# Reading the interface of a three-helix minibinder

Target, a cyclic nucleotide-binding domain-containing protein from the Terrabacteria group: MMRPELEVIIQAHPLFSGIEPRYISLMSEGAWETHFAADTYVFRTGESATHFYLIRSGMVALEIHAPSEGALKIDTIEAGGVLGWSWLFSPYRWHFDARAVITTHAIALDGSFLRVQAQKDHHFGYELMKRFTQILIERLQATRLQLLDIYQPQREGLR
Binder, the 71-residue starting design: EDWFELLAKLIKNMSRFMSMESPDEDNDDGGPTDEEIEAADNIIESFARLFKVLDDSDSSSAIILLRLLAS

This is the structural model for those sequences.
Amino acid sequence: MMRPELEVIIQAHPLFSGIEPRYISLMSEGAWETHFAADTYVFRTGESATHFYLIRSGMVALEIHAPSEGALKIDTIEAGGVLGWSWLFSPYRWHFDARAVITTHAIALDGSFLRVQAQKDHHFGYELMKRFTQILIERLQATRLQLLDIYQPQREGLR
Amino acid sequence: EDWFELLAKLIKNMSRFMSMESPDEDNDDGGPTDEEIEAADNIIESFARLFKVLDDSDSSSAIILLRLLAS
Repeated sequence: MMRPELEVIIQAHPLFSGIEPRYISLMSEGAWETHFAADTYVFRTGESATHFYLIRSGMVALEIHAPSEGALKIDTIEAGGVLGWSWLFSPYRWHFDARAVITTHAIALDGSFLRVQAQKDHHFGYELMKRFTQILIERLQATRLQLLDIYQPQREGLR
Repeated sequence: EDWFELLAKLIKNMSRFMSMESPDEDNDDGGPTDEEIEAADNIIESFARLFKVLDDSDSSSAIILLRLLAS
């Protein structure tokens, strides 16, 4: 995929809505198109978290491996979703397995490159953090009733 | 550390960070203030601490919380 097409795709993604064009160009320097065959792993727990992905089509299951129970699916990421947050914080390693359930097409972004750029340009780092934080807040709000139901029994048990 | 207390701190840090819109109307640079940079760093540190505790947890509540935070 040519660089200008990558810029258009990144610019159109809701995560980066309203970001300055110079930052779209910067992120595109560390971006490429990729795909994963059905039933293959995008990444495994413990591997270095150097890339994250904008999912364009397909489906990725996030899994935790339990020694006695095998893979437990905890979430699914589909088209328009963002896959991979662990590149943002130390020790920059994946905490989950990510498996393409069906053939999945994505744009990969070099998180290590973006971290370096954010250290050089705090305005860029601020713009990234605002956007990632907003998505996480929205995810938390969308599931708060489920969290409250589960927490109340645990809270009584703890104290 | 209790994972629920760490989650509450993370949510508080995220809410504080997002409430800092238009942090300085007189700031012609358009860059973040030191307080905004520190707030963003607190979010990053809160994530790292929470995930470390969750990696050590086997409770069903931790699994569902991981679903909320996973990506």

The site combines three surfaces of the target. Helices supply Y126, M129, K130, T133, L136 and L140; strands supply L62, I64 and I74; loops supply F89, H95 and F96. The binder's helix 1 lies along the target's helices, its helix 2 runs from H122 past M129 to F89 and H95, and its helix 3 reaches the strands. All structures and effects here are computed by a model, and no experiment has confirmed them.

Each step changes the best design so far. Try to answer each question before reading on.

## Helix 1 and its neighbors on the target's helices

Step 1. The binder's F17, in helix 1, touches the target's Y126, M129, K130 and T133, and its backbone hydrogen-bonds to K130. What does the substitution F to M at position 17 do?

Prediction: it is predicted to impair binding, so F17 stays. The model offers no reliable placement for M17. A likely reason is that methionine is nonpolar but lacks the aromatic ring.

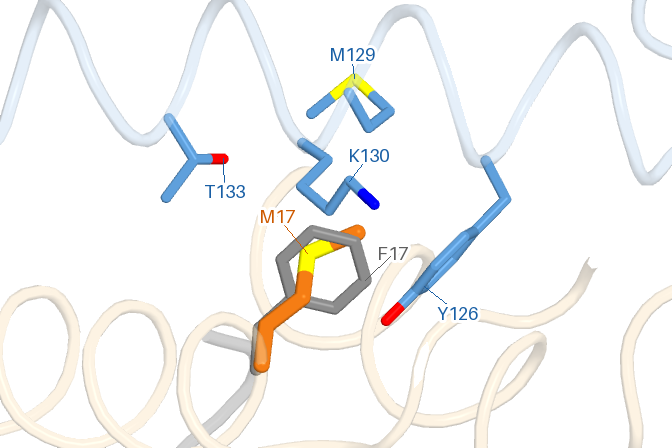
Close-up of F17M, with the old side chain gray, the new one orange and the target's Y126, M129, K130 and T133 blue. These views use one predicted model apiece and draw its polar contacts as dashes; the text follows the consensus of the predictions, so the two can differ.

Step 2. Two substitutions come together in helix 1: F to M at position 4, where F4 rests on the target's Y151, and F to Y at position 17, with the contacts just described. Is the pair an improvement?

Prediction: the pair is predicted to be damaging, and neither is kept. Neither new residue can be placed with confidence. Both substitutions alter a plain phenylalanine, but this step cannot divide the blame.

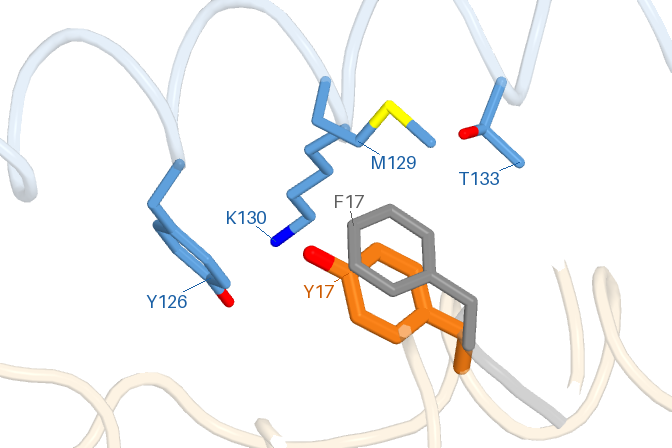
Close-up of F17Y, with the target's Y126, M129, K130 and T133.

Step 3. The substitutions are M to Q at position 18, I to Y at 43 and D to L at 55. M18 touches the target's K130, T133 and Q134; I43, in helix 2, touches M129; D55, at the far end of helix 2, hydrogen-bonds to H95. How does the trio fare?

Prediction: the variant is less likely to bind, by the model, and the best design so far is unchanged. Its new contacts are not resolved. Q18 brings polarity to a largely nonpolar contact and L55 cannot replace an acid's hydrogen bond, but the effects are not separated.

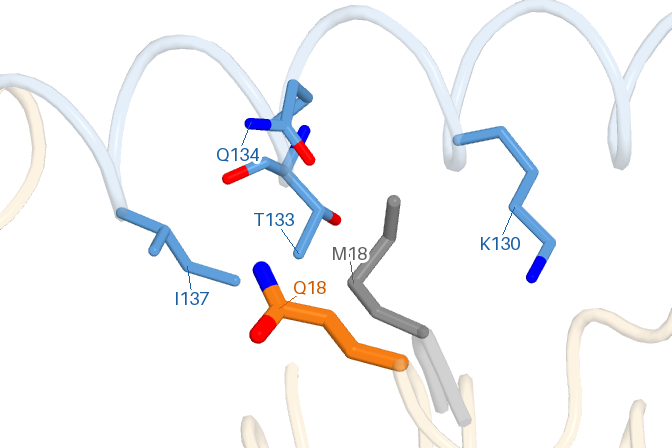
Close-up of M18Q, laid onto the earlier design's pose, with the target's K130, T133, Q134 and I137.

Step 4. P to S at position 32 joins D to L at 55. P32, in the loop before helix 2, sits against the target's H122, H123 and Y126, while D55 hydrogen-bonds to H95. Does the complex gain or lose?

Prediction: the pair is predicted to destabilize the complex, and neither substitution is carried forward. No dependable contacts emerge for S32 or L55. Serine is smaller and more polar than proline, which may weaken the loop's contact, though L55 may be responsible instead.

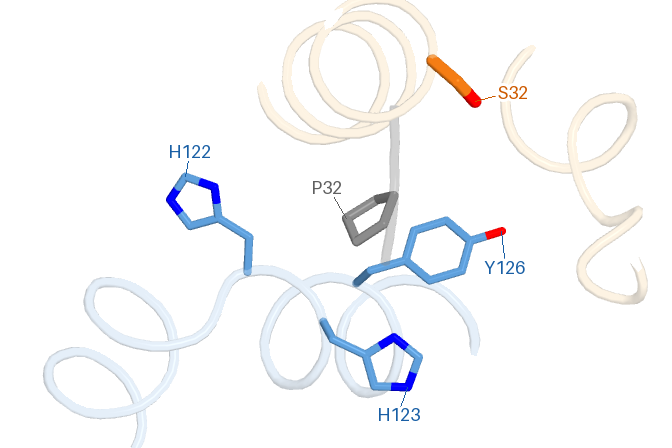
Close-up of P32S, laid onto the earlier design's pose, with the target's H122, H123 and Y126.

Step 5. F to Y at position 17 now stands alone, against the same Y126, M129, K130 and T133 of the target. Does keeping the ring suffice?

Prediction: no; the substitution alone is predicted to impair binding, and F17 remains. Again the model cannot place the new residue securely. Tyrosine keeps the ring but adds a hydroxyl, so the likely problem is a polar group in a spot that suits a plain ring.

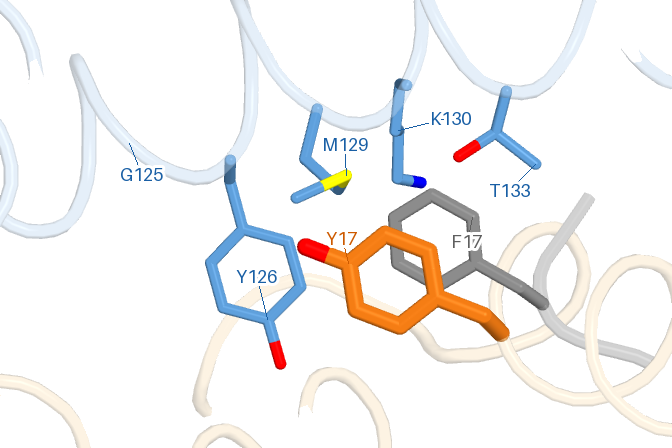
Close-up of F17Y, with the target's G125, Y126, M129, K130 and T133.

## The loop, helix 2 and the strand-facing helix 3

Step 6. The substitutions are G to A at position 31, A to D at 40 and I to R at 43. G31 has only a slight contact with the target's H123; A40 and I43 both lie against M129. What follows?

Prediction: the trio is predicted to be damaging and is set aside. The model does not settle on trustworthy contacts. Two charged side chains facing nonpolar M129 are a plausible cause, but the step does not isolate them.

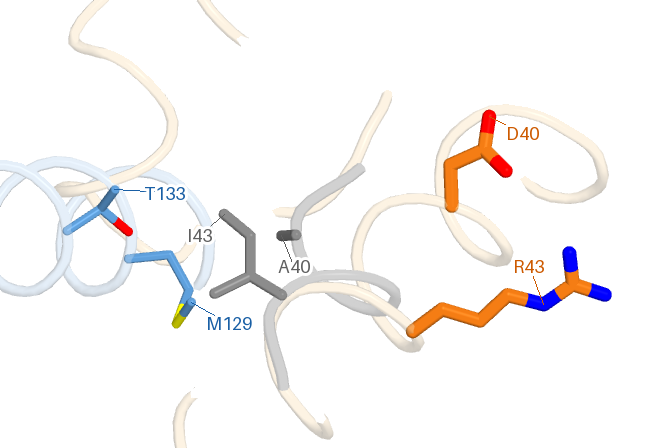
Close-up of I43R and A40D, laid onto the earlier design's pose, with the target's M129 and T133.

Step 7. The substitutions are G to P at position 31, A to M at 40 and R to V at 67. G31 grazes H123 and A40 touches M129. R67, in helix 3, lies against the target's I74 and hydrogen-bonds to its backbone through the side chain. Is this trio better or worse?

Prediction: it is predicted to improve binding, and P31, M40 and V67 all enter the best design so far. The pose shifts: M40 touches Y126 and M129, V67 meets L62, I74 and F96, and P31 has no steady contact. More nonpolar contact is a reasonable explanation, with the credit shared.

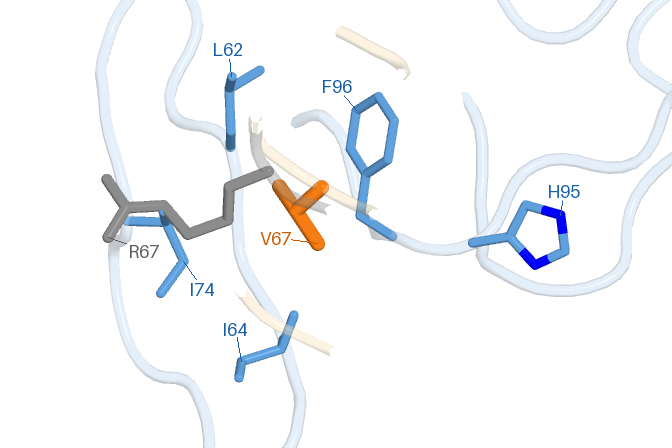
Close-up of R67V, with the old binder laid onto the new pose and the target's L62, I64, I74, H95 and F96.

Step 8. The substitutions are D to S at position 55, I to M at 63 and I to L at 64. In the current pose D55 only grazes H95, the binder's I63 touches the target's I64, and the binder's I64 touches I74 and I150. Does anything change?

Prediction: hardly; the trio is predicted to be tolerated, with no clear gain, so the best design so far stays as it is. S55 still grazes H95, M63 keeps its contact, and L64 has only light contact with I74 and Q146. These are mild changes in size or shape, which may be why little happens.

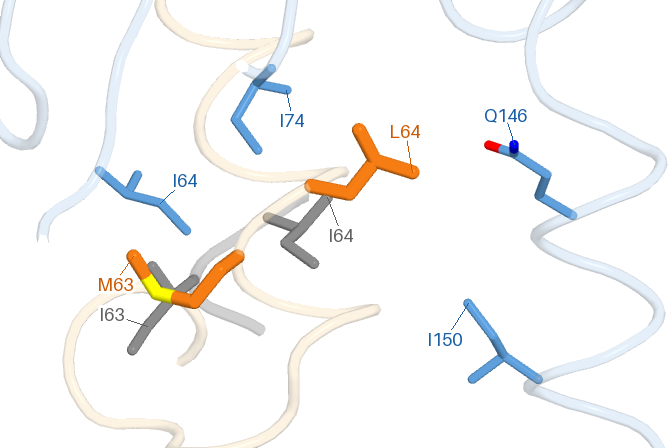
Close-up of I64L and I63M, with the target's I64, I74, Q146 and I150.

Step 9. The substitutions are M to S at position 14, F to E at 17 and V to M at 67. M14 touches the target's T133, L136, I137 and L140; F17 touches Y126, M129, K130 and T133; V67 touches L62, I74 and F96. How large is the effect?

Prediction: large; the trio is predicted to be severely damaging, and none is kept. No new contact can be read with confidence. Two nonpolar helix 1 residues become polar or charged, a likely cause, although M67 may also contribute.

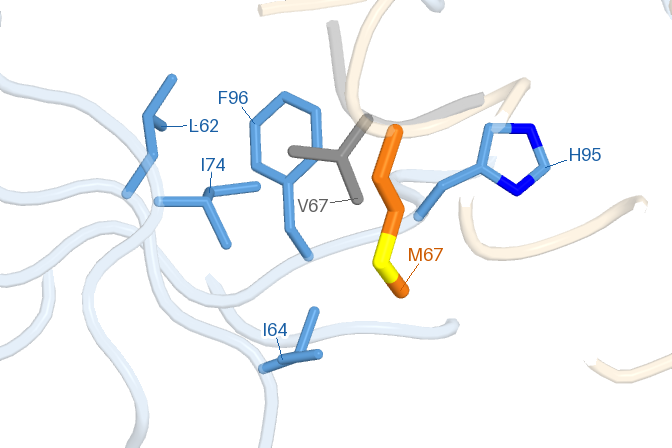
Close-up of V67M, with the target's L62, I64, I74, H95 and F96.

## Around L140, where helices 1 and 3 meet the target

Step 10. L to F at position 7 stands alone. L7, in helix 1, has only a light contact with the target's L140. Does a bigger side chain help?

Prediction: the substitution makes the design less likely to bind, by the model, and L7 stays. F7 does press more fully on L140, while the binder's S71 loses F96. The local contact does not explain the loss; the ring's extra bulk may be poorly accommodated.

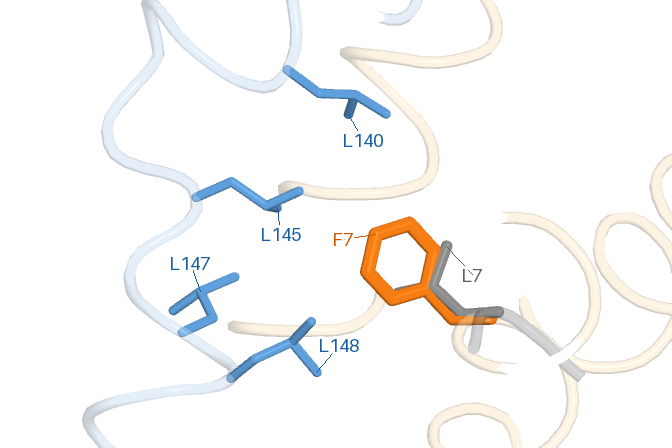
Close-up of L7F, with the target's L140, L145, L147 and L148.

Step 11. I to V at position 11 comes with L to I at 68. I11, in helix 1, lightly touches L140; L68, in helix 3, touches the target's D75 and T143. Do such small changes matter?

Prediction: they do; the pair is predicted to be advantageous, and V11 and I68 join the best design so far. V11 keeps its light contact, while I68 touches R139 and T143. The contacts hardly explain the gain, and the two effects are not separated.

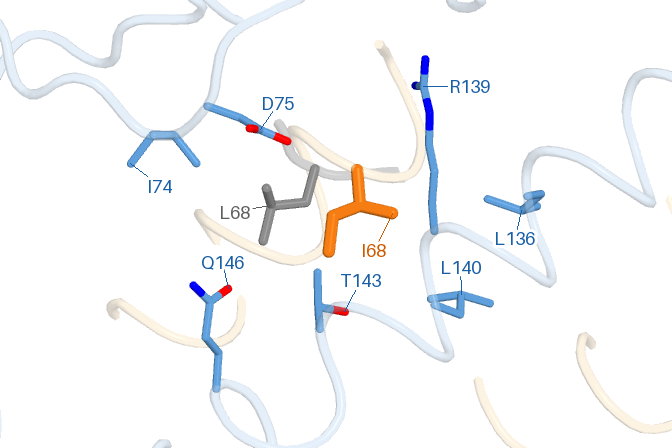
Close-up of L68I, with the target's I74, D75, L136, R139, L140, T143 and Q146.

## Helix 2 around F89 and H95, and its partners

Step 12. The substitutions are F to N at position 17, I to V at 37 and F to Y at 47. F17 has its usual four neighbors, I37 touches the target's H122, and F47 touches F89, F132 and L136. What does the model expect?

Prediction: the trio is predicted to destabilize the complex strongly, and all three are dropped. The new side chains have no dependable placement. Polar N17 in a mostly nonpolar contact is a likely contributor, not a proven one.

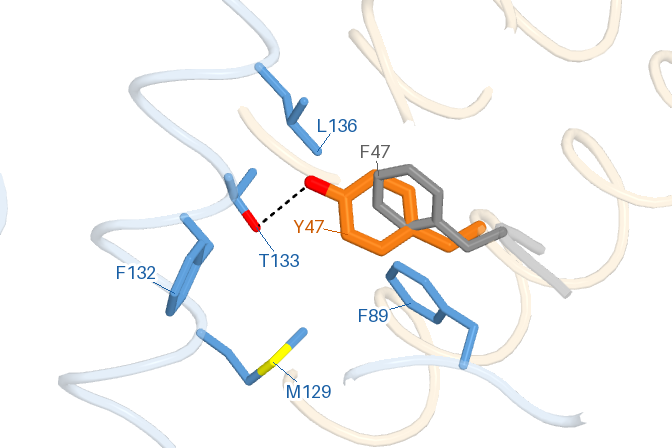
Close-up of F47Y, with the target's F89, M129, F132, T133 and L136.

Step 13. D to F at position 55 stands alone. D55 both touches the target's H95 and hydrogen-bonds to it. Can an aromatic ring take over?

Prediction: not by this model, which expects weaker binding; D55 stays. F55 still lies against H95, and I68 gains a backbone hydrogen bond to R139, but I44 loses M129 and S71 loses F96. Phenylalanine's side chain cannot hydrogen-bond as aspartate's does, a probable part of the cost.

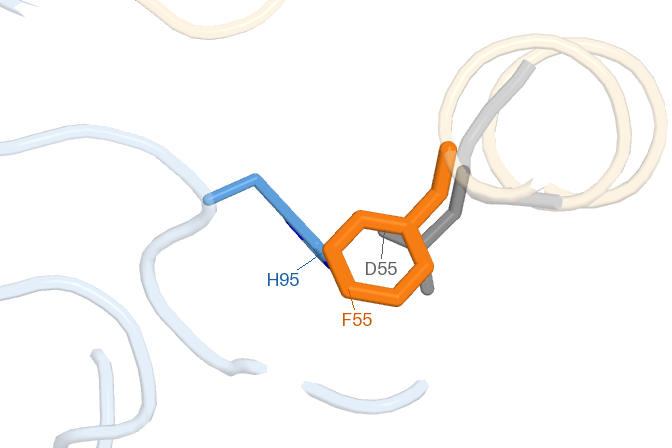
Close-up of D55F, with the target's H95.

Step 14. F to L at position 17 comes with I to L at 63. F17 touches Y126, M129, K130 and T133; the binder's I63 touches the target's I64. Is leucine good enough?

Prediction: the pair is predicted to impair binding, and neither is kept. L17 retains M129, K130 and T133 but loses Y126, while L63 keeps its contact. Elsewhere, E36 gains a hydrogen bond to Y126 and D55 loses its own to H95. Leucine's lack of a ring may matter, though I63L is not ruled out.

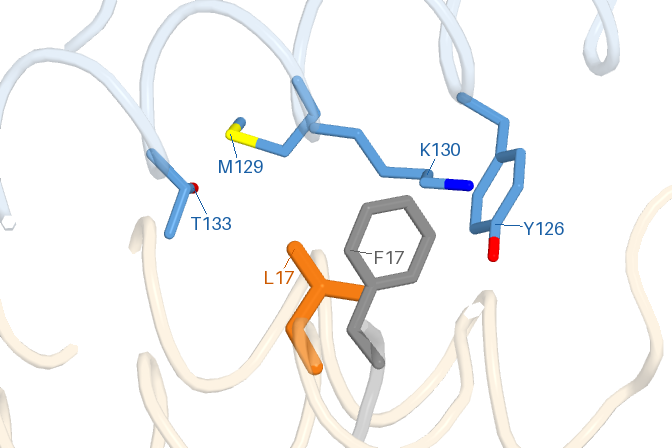
Close-up of F17L, with the target's Y126, M129, K130 and T133.

Step 15. F to V at position 47 stands alone. F47, in helix 2, touches the target's F89, F132 and L136. What does a smaller side chain do here?

Prediction: it is predicted to improve binding by a large margin, and V47 enters the best design so far. V47 touches only F89. M40 gains G125 and I68 gains a backbone hydrogen bond to R139, while D55 loses its bond to H95. The contact count does not explain so large a gain; perhaps the smaller side chain relieves crowding.

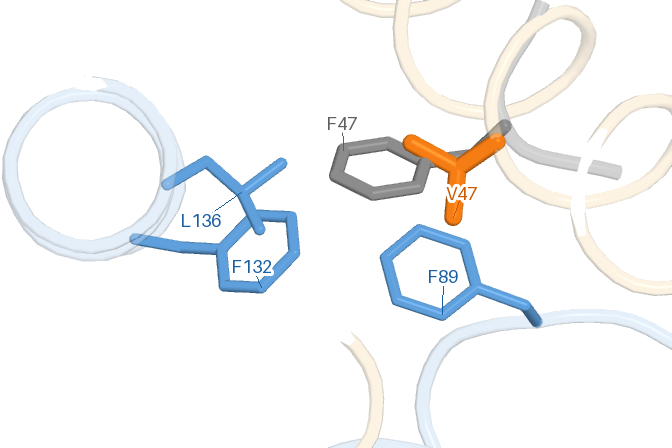
Close-up of F47V, with the target's F89, F132 and L136.

Step 16. The substitutions are L to F at position 7, E to Q at 36 and I to L at 63. L7 touches L140, E36 touches Y126, and the binder's I63 touches the target's I64. Does the trio help?

Prediction: it is predicted to be damaging, and none is carried forward. F7 reaches L140 and I150, and Q36 and L63 keep their contacts, but S71 loses L62. Extra bulk at position 7 is again a possible cause, not an isolated one.

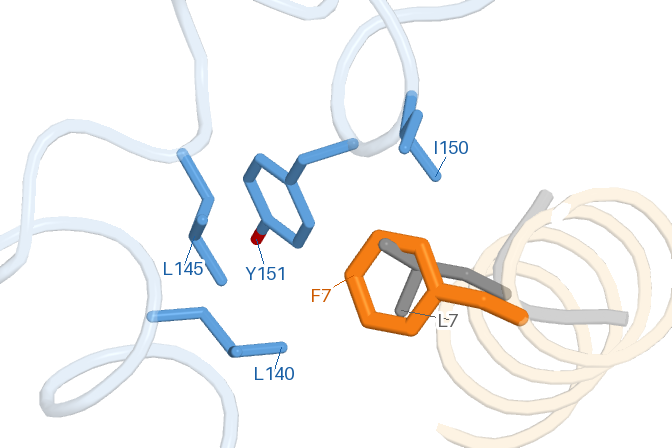
Close-up of L7F, with the target's L140, L145, I150 and Y151.

Step 17. The substitutions are F to L at position 4, G to K at 30 and V to R at 47. F4 touches Y151, G30 grazes H123, and V47 touches F89. What is the result?

Prediction: the trio is predicted to impair binding, and the best design so far stands. L4 only grazes Y151, K30 gains a backbone hydrogen bond to H123, and R47 still touches F89. I37 loses H122, and I44 loses M129. A long, charged side chain at 47 may suit this nonpolar spot poorly, but the three are not separated.

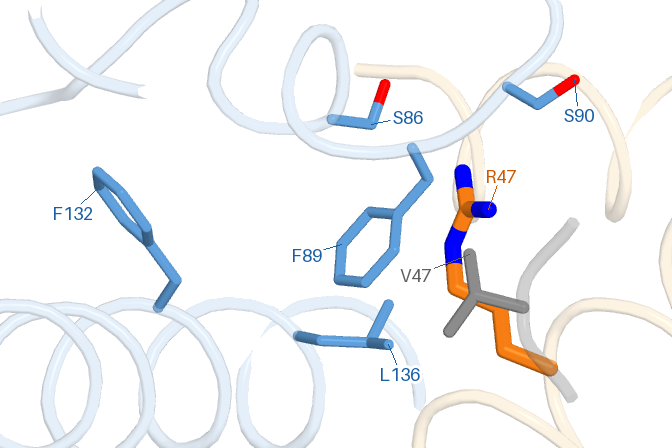
Close-up of V47R, with the target's S86, F89, S90, F132 and L136.

The overall best is therefore the design from step 15, predicted to bind far better than the start. It carries V11, P31, M40, V47, V67 and I68.

Final design: EDWFELLAKLVKNMSRFMSMESPDEDNDDGPPTDEEIEAMDNIIESVARLFKVLDDSDSSSAIILLVILAS

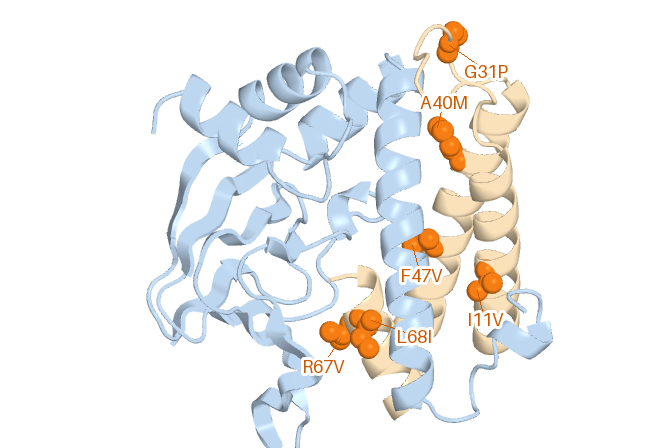
The whole final complex, with the target pale blue, the binder pale orange and the side chains that differ from the start shown as orange spheres.

## What this target wants from a binder

The predictions favor a plain phenylalanine at position 17, against Y126, M129, K130 and T133. Methionine and tyrosine each fail there alone; leucine, glutamate and asparagine fail in company.

Around it, nonpolar side chains carry the modelled interface: M14 and M18 on the helices, M40, I43 and I44 on M129, and V67 on L62, I74 and F96. Polar or charged replacements at 14, 18, 40 and 43 all appear in losing combinations, so avoiding them is sensible but not individually proven.

Size needs care. At position 47, beside F89, valine is clearly favored over phenylalanine; at position 7, beside L140, leucine is favored over phenylalanine. More contact is not always better.

Near H95, the predictions favor keeping D55 over phenylalanine. Its hydrogen bond is not essential, since the final design lacks it, and serine is tolerated in company. At the end of helix 3, backbone hydrogen bonds from A70 to W85 and S71 to G84 help frame the modelled interface. One untested concern is the binder's D28, which sits close to the target's E127 with the same charge.